# Changing a nanobody's side chains against a WGR domain protein

The target is a WGR domain-containing protein from Gammaproteobacteria.

Target sequence: MLSTWTKIEPTRNCYRFYAISLADDLFNAYVVSCAWGRIGAKKFRRKVVVFNSLEEAMTKIKYEESLRLKHQYQPA

Starting nanobody, numbered sequentially along the chain: QVQLVESGGGLVQPGGSLRLSCAASGSIDDIVYMGWYRQAPGEQRESVASMTVNGTTRYADSVKGRFTISRDNAKNTVALQMNSLKPEDTAVYYCHAFHQGLFGETYYWGQGTQVTVSS

This is the structural model for those sequences.
Amino acid sequence: MLSTWTKIEPTRNCYRFYAISLADDLFNAYVVSCAWGRIGAKKFRRKVVVFNSLEEAMTKIKYEESLRLKHQYQPA
Amino acid sequence: QVQLVESGGGLVQPGGSLRLSCAASGSIDDIVYMGWYRQAPGEQRESVASMTVNGTTRYADSVKGRFTISRDNAKNTVALQMNSLKPEDTAVYYCHAFHQGLFGETYYWGQGTQVTVSS
């Protein structure tokens, strides 16, 4: 599962992305990865959080998506 | 794309130790976690240990206290130190990585390395 968001405001030199993924490893863990940075840059930041349940992982994902909407990102 | 190459398998007596290594090459900045799985003949593949890029580790109950996953001098190499080996640890051990790009997700597996624990 991958949820990708962008905020592009050229007059403010704003070219940002925010990508959220959900993966499970056959270890019964749910891995949520959030990656963000400037579109086209070689480096970006990443934070990874591991959950024992799908419900907790989805709650984290929905929270992060709501923040993107609040901060005027658009779904990509 | 990512390529995973395992090494370090072999034959060892019970109670012995082995160190497996997995080198990742290619688009390694997009790797979210790496880990090890194993499969014995006639059994389903099972997770052994994993480490996220932030350093969070997880272990199967059967290996806790005996196996340690770590990064080996570079973020693109993951090692599995296996101590106090038992015959039940005999399996093919596979390196595994989850890769997340901006617009795509991919799972990668190595070719496997045989670990045999026998007298």

All structures and outcomes here come from comparing computed predictions, not from measurements.

## D30→E + F98→N + E105→F

In the starting design, our first baseline, D30 forms a salt bridge with target R46, F98 rests on target A23, and E105 hydrogen-bonds to the backbone of target M1 and L2.

The variant is predicted to bind worse and is dropped. It has no reliable placement on the target, though phenylalanine's inability to make glutamate's hydrogen bonds may contribute.

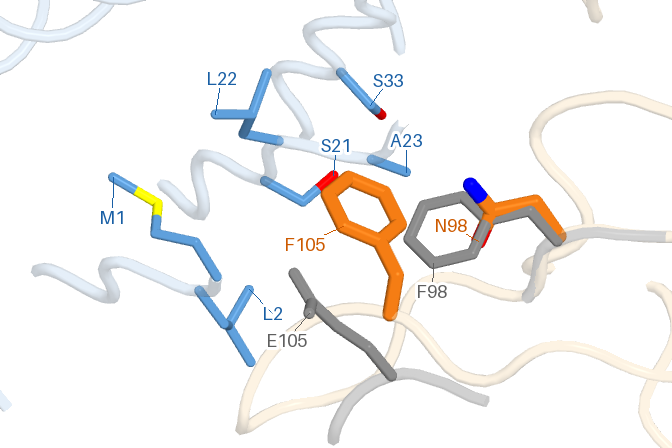
E105→F and F98→N overlaid on the baseline pose near target M1, L2 and A23, with old side chains gray, new ones orange and target residues blue. Dashes in these pictures mark polar contacts in a single prediction; a bond that most other predictions lack is treated as absent in the text.

## T52→I + Y59→W

Binder T52 grazes target V48 and V50, while binder Y59 only brushes target F27.

Predicted binding is essentially unchanged, so the baseline stays. I52 now presses against target V50, but W59 remains peripheral. An added hydrophobic contact does not guarantee a gain.

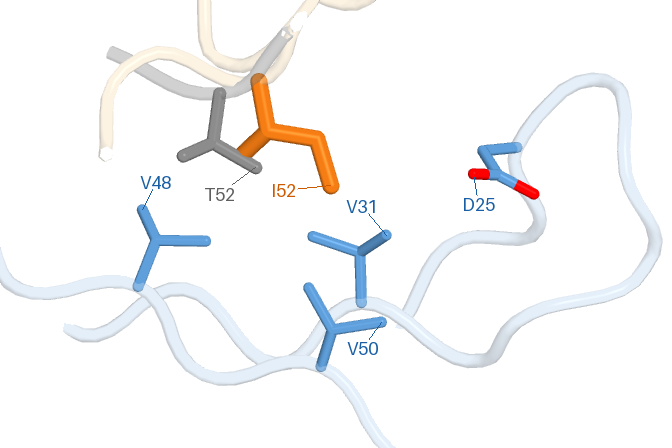
T52→I beside target V48 and V50.

## Y33→F + F98→Y

One ring loses a hydroxyl and another gains one. Y33 in CDR1 lies against target D25 and V31, and F98 in CDR3 against target A23.

This pair is predicted to strengthen binding greatly and becomes the baseline. F33 keeps its partners and adds target A23, while Y98 gains a hydrogen bond to target S21. Plausibly, the plain ring suits the alanine and valine, and the hydroxyl suits the serine. Neither change is tested alone.

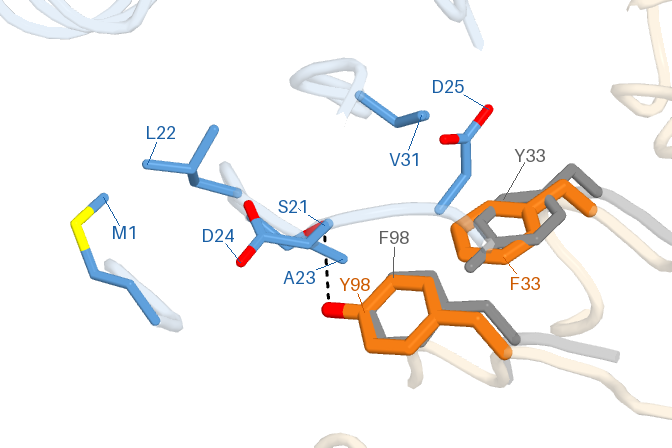
Y33→F and F98→Y with target S21, A23, D25 and V31.

## D29→Y + F33→H + R58→Q

Binder D29 contacts target F44 and R46, and F33 covers target A23, D25 and V31. R58 in CDR2 forms a salt bridge with target D25, a hydrogen bond with target N52, and packing contacts with target F27 and A29.

The variant is predicted to bind far worse and is discarded. Its position is uncertain, but a more polar ring and the loss of arginine's charge are possible causes.

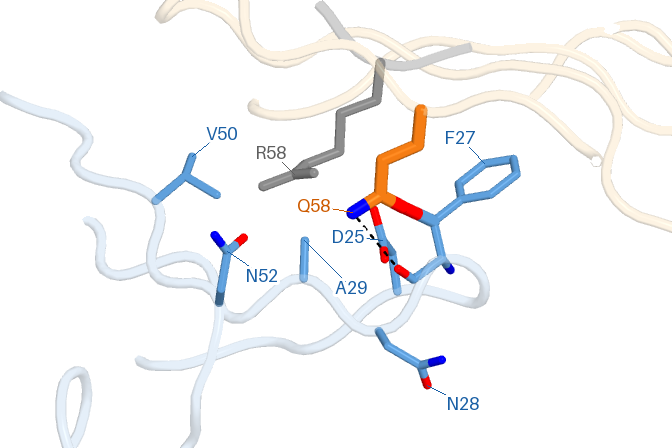
R58→Q near target D25, F27, A29 and N52.

## F33→Y + E105→Q

Binder F33 sits on target A23, D25 and V31. E105 in CDR3 hydrogen-bonds to the backbone of target M1 and L2.

Together these changes are predicted to diminish binding sharply, and neither is kept. Y33 lacks the contact with target A23, and Q105 loses the backbone bonds. The hydroxyl may hinder the ring's fit, and a neutral amide may suit the target's positively charged amino terminus less than an acid does.

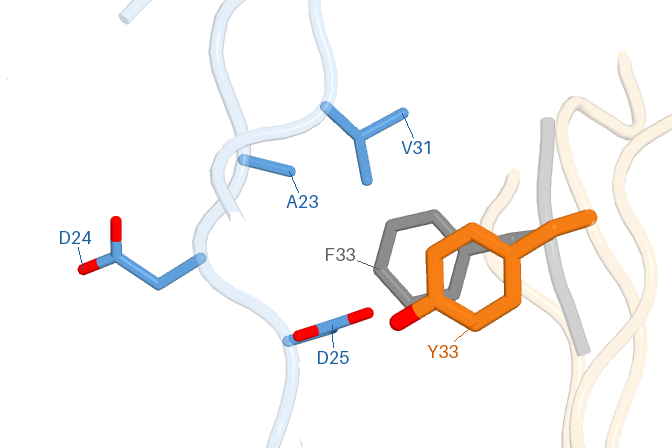
F33→Y beside target A23, D25 and V31.

## H99→Y + E105→D + Y107→K

Within CDR3, H99 has no steady partner, E105 holds the backbone of target M1 and L2, and Y107 hydrogen-bonds to that of target D24.

Predicted to bind better, this variant becomes the baseline. K107 retains the bond to target D24, Y99 finds no lasting contact, and D105 only skims target M1 and L2. Elsewhere, binder D30 and R58 lose interactions. Lysine might complement the acidic target D24 and D25, but the contacts do not explain the gain.

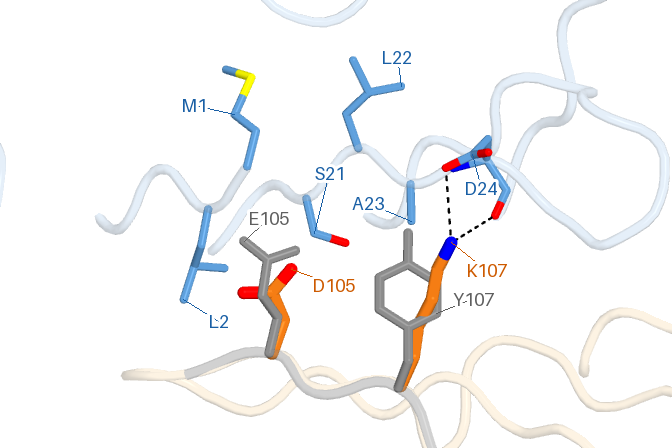
E105→D and Y107→K near target M1, L2 and D24.

## I31→Y + R58→V

I31 in CDR1 hardly reaches target R46, whereas binder R58 leans on target F27.

The changes are predicted to weaken binding severely, leaving the baseline in place. Y31 has no stable partner, and V58 meets target A29 instead of F27. Binder D29 also loses its hold on target F44 and R46. Valine may be too short, or tyrosine may displace CDR1.

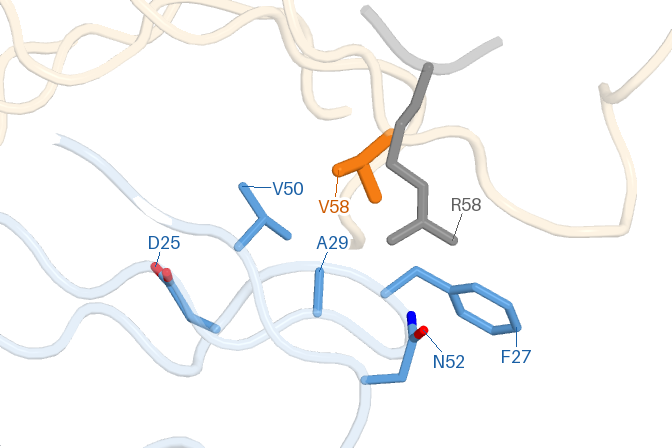
R58→V with target F27 and A29.

## D30→R + V32→A + F33→I

In CDR1, D30 lightly touches target F44 and R46. V32 nestles among target S33, R46 and V48, and F33 meets target D25 and V31.

This variant is predicted to bind much worse and is set aside. No dependable complex emerges. Smaller side chains at 32 and 33 probably sacrifice packing, and R30 could repel target R46.

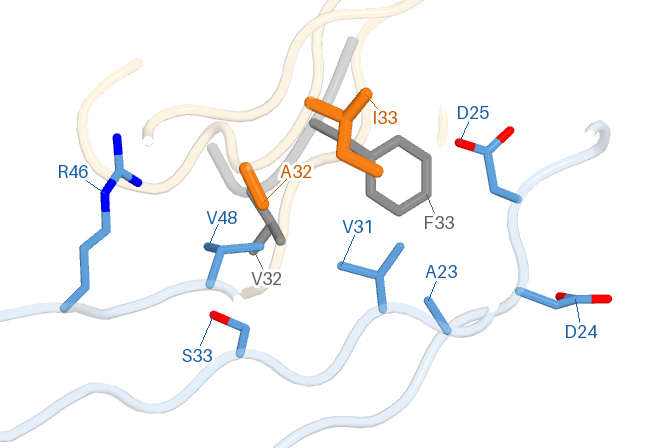
F33→I and V32→A near target D25, V31, S33, R46 and V48.

## N54→K + F103→M + D105→E

N54 in CDR2 hydrogen-bonds to the backbone of target V48. In CDR3, F103 grazes target L2, and D105 grazes target M1 and L2.

The combination is predicted to diminish binding and is not kept. K54 bonds to the backbone of target R46 instead, M103 has no steady contact, and E105 regains its backbone bonds. Lysine's charge near target R46, or the missing ring at 103, may outweigh those restored bonds.

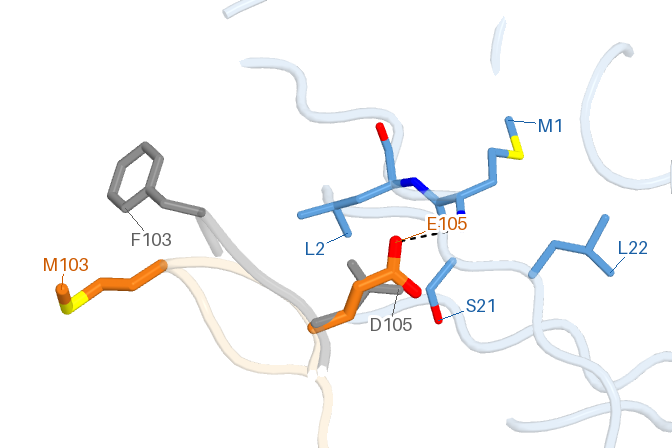
D105→E and F103→M beside target M1 and L2.

## D29→N + Y98→R + D105→Y

Binder D29 touches target F44 and bonds through its own backbone to target R46. Y98 engages target S21 and A23, while D105 sits loosely by target M1 and L2.

The variant is predicted to bind far worse, so the baseline holds. Its contacts cannot be assigned reliably. Removing two acids and adding an arginine may upset the charge match, besides costing Y98's ring.

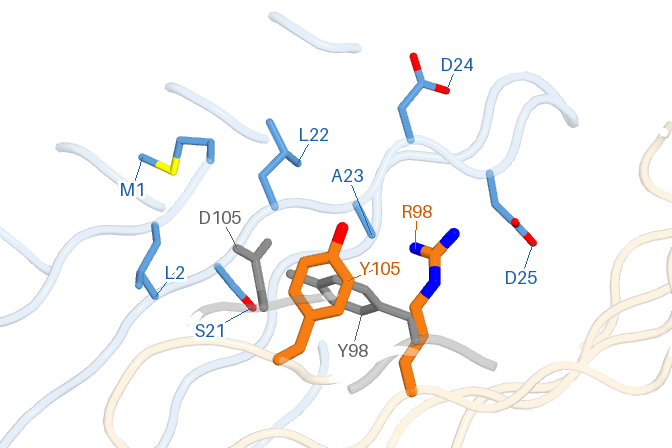
Y98→R and D105→Y near target M1, L2, S21 and A23.

## V32→M + D105→N

Binder V32 fits against target S33, R46 and V48, and D105 has marginal contact with target M1 and L2.

This pair is predicted to weaken binding greatly and is dropped. With no trustworthy pose, we can only infer that methionine crowds a valine-sized space, or that the charge at 105 matters even without close contact.

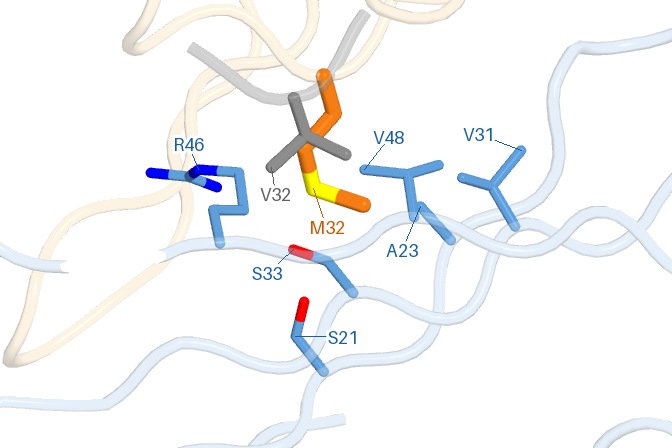
V32→M among target S33, R46 and V48.

## S50→F + Y98→F + Q100→Y

S50 in CDR2 touches target F27, and binder Y98 hydrogen-bonds to target S21. Q100 in CDR3 bonds to target S33, R46 and the backbone of A19.

Predicted to bind much worse, the variant is rejected. F50 spreads over target L26, F27, A29 and V31, F98 keeps target A23, and Y100 meets target L2, A19 and A35. However, the hydrogen bonds from 98 and 100 vanish, suggesting that extra packing cannot replace this polar network.

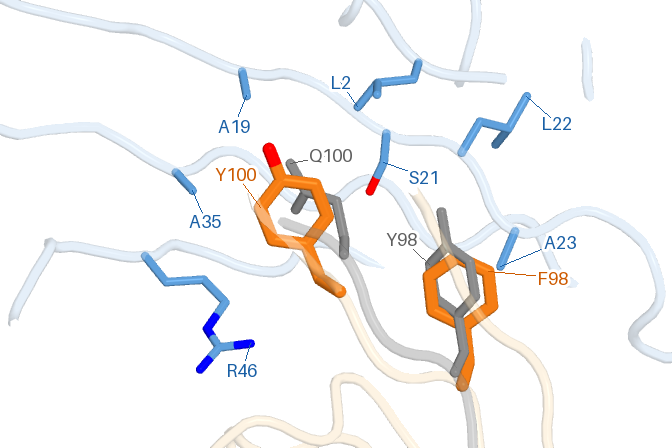
Q100→Y and Y98→F with target L2, A19, S21, A23, A35 and R46.

## D30→N + N54→T

Binder D30 lies at the fringe of target F44 and R46, and N54 bonds to the backbone of target V48.

The variant is predicted to bind about as well as the baseline, which is retained. N30 stays peripheral, and T54 trades the hydrogen bond for packing against target V48. Both positions seem to tolerate small, neutral polar residues.

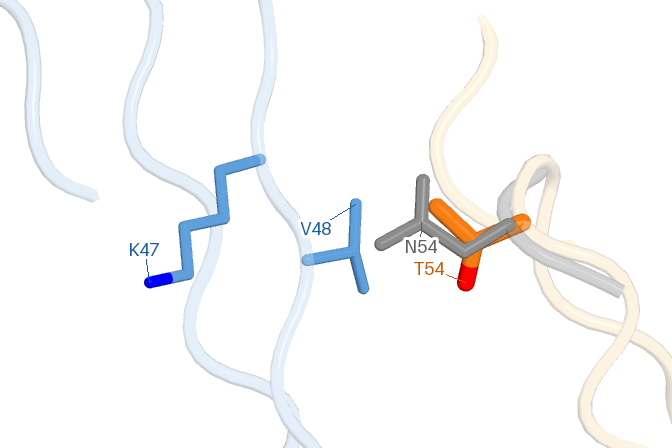
N54→T beside target K47 and V48.

## V53→K + Y98→M + L102→I

V53 in CDR2 brushes target R46 and V48, and Y98 engages target S21 and A23. L102 in CDR3 rests on target F17 and bonds through its backbone to target T4.

These changes are predicted to diminish binding steeply and are discarded. K53 packs against target R46 and V48, while M98 and I102 keep their packing but lose their hydrogen bonds. Those losses, or lysine's charge beside an arginine, could be responsible.

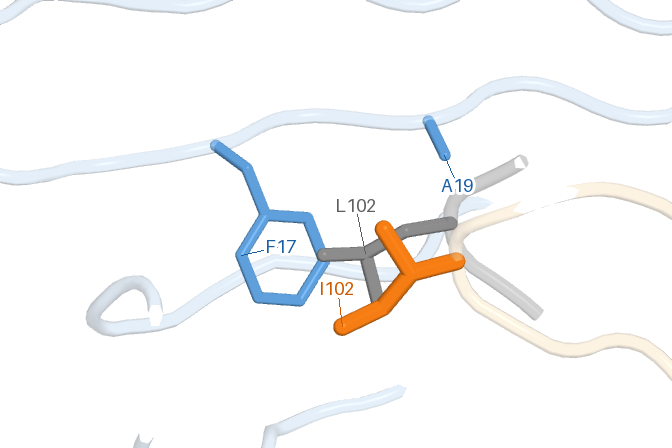
L102→I near target F17 and A19.

## T52→V + G101→L + G104→S

T52 in CDR2 now rests on target V48. In CDR3, G101 skims target L2 and A19, and G104 skims target L2.

The trio is predicted to boost binding and is carried forward. V52 contacts both target V48 and V50, while L101 and S104 remain marginal. Binder F33 and S50 also gain target L26, and V53 gains target V48. Valine plausibly suits this nonpolar patch, but the earlier I52 variant reached it without benefit, so replacing the flexible glycines may matter too.

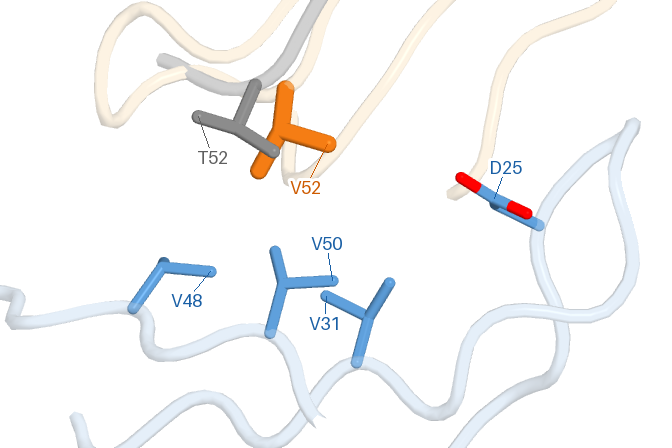
T52→V beside target V48 and V50.

## G35→N + R58→S + K107→P

Binder G35 lies just within reach of target L26. R58 contacts target F27 and hydrogen-bonds to target N52, and K107 bonds to the backbone of target D24.

The variant is predicted to bind far worse and is not adopted. No convincing arrangement is found. Asparagine may crowd target L26, serine may fall short of arginine's partners, and proline could distort CDR3.

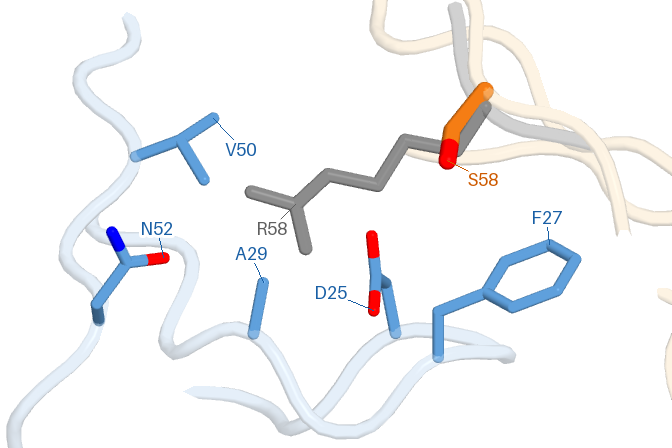
R58→S overlaid on the baseline pose near target F27 and N52.

## What this target asks of a binder

The best design carries Y33→F + T52→V + F98→Y + H99→Y + G101→L + G104→S + E105→D + Y107→K. It is predicted to bind far better than the start, with a confidently modelled interface.

Final sequence: QVQLVESGGGLVQPGGSLRLSCAASGSIDDIVFMGWYRQAPGEQRESVASMVVNGTTRYADSVKGRFTISRDNAKNTVALQMNSLKPEDTAVYYCHAYYQLLFSDTKYWGQGTQVTVSS

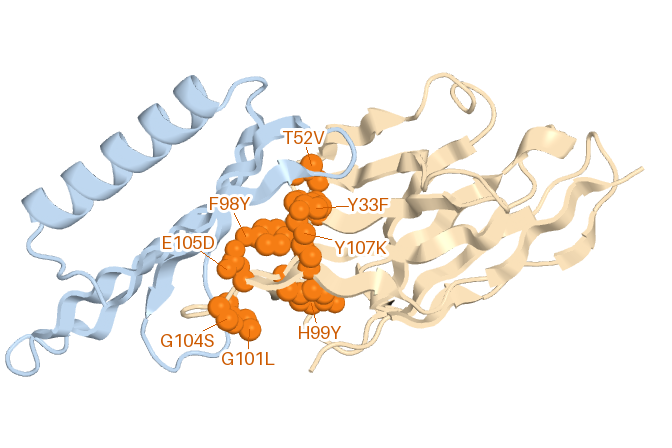
The whole final complex, with the target pale blue, the binder pale orange and side chains that differ from the start as orange spheres.

Because changes always come in groups, preferences at single positions are inferences. The predictions favor nonpolar side chains against the target's strands: compact V32 on target S33 and V48, F33 across target A23 to L26 and V31, and V52 and V53 on target V48. Binder Y37, S47, S50 and H96 surround the target's L26–F27 loop, and the long R58 reaches target F27 and N52.

They also favor residues that combine packing with hydrogen bonds: Y98 at target S21 and A23, and Q100 among target L2, A19, S21, S33 and R46. Binder L102 does so at target T4 and F17, and D29 at target F44 and R46. K107 holds the backbone of target D24, and an acid at 105 appears preferable near the target's amino terminus. Binder positions 30, 54 and 59 show some tolerance.

The predictions argue against resizing binder V32, making F33 smaller or more polar, shortening R58, neutralizing position 105, adding positive charge near target R46, or giving up the hydrogen bonds of binder Y98 and Q100 for more hydrophobic contact.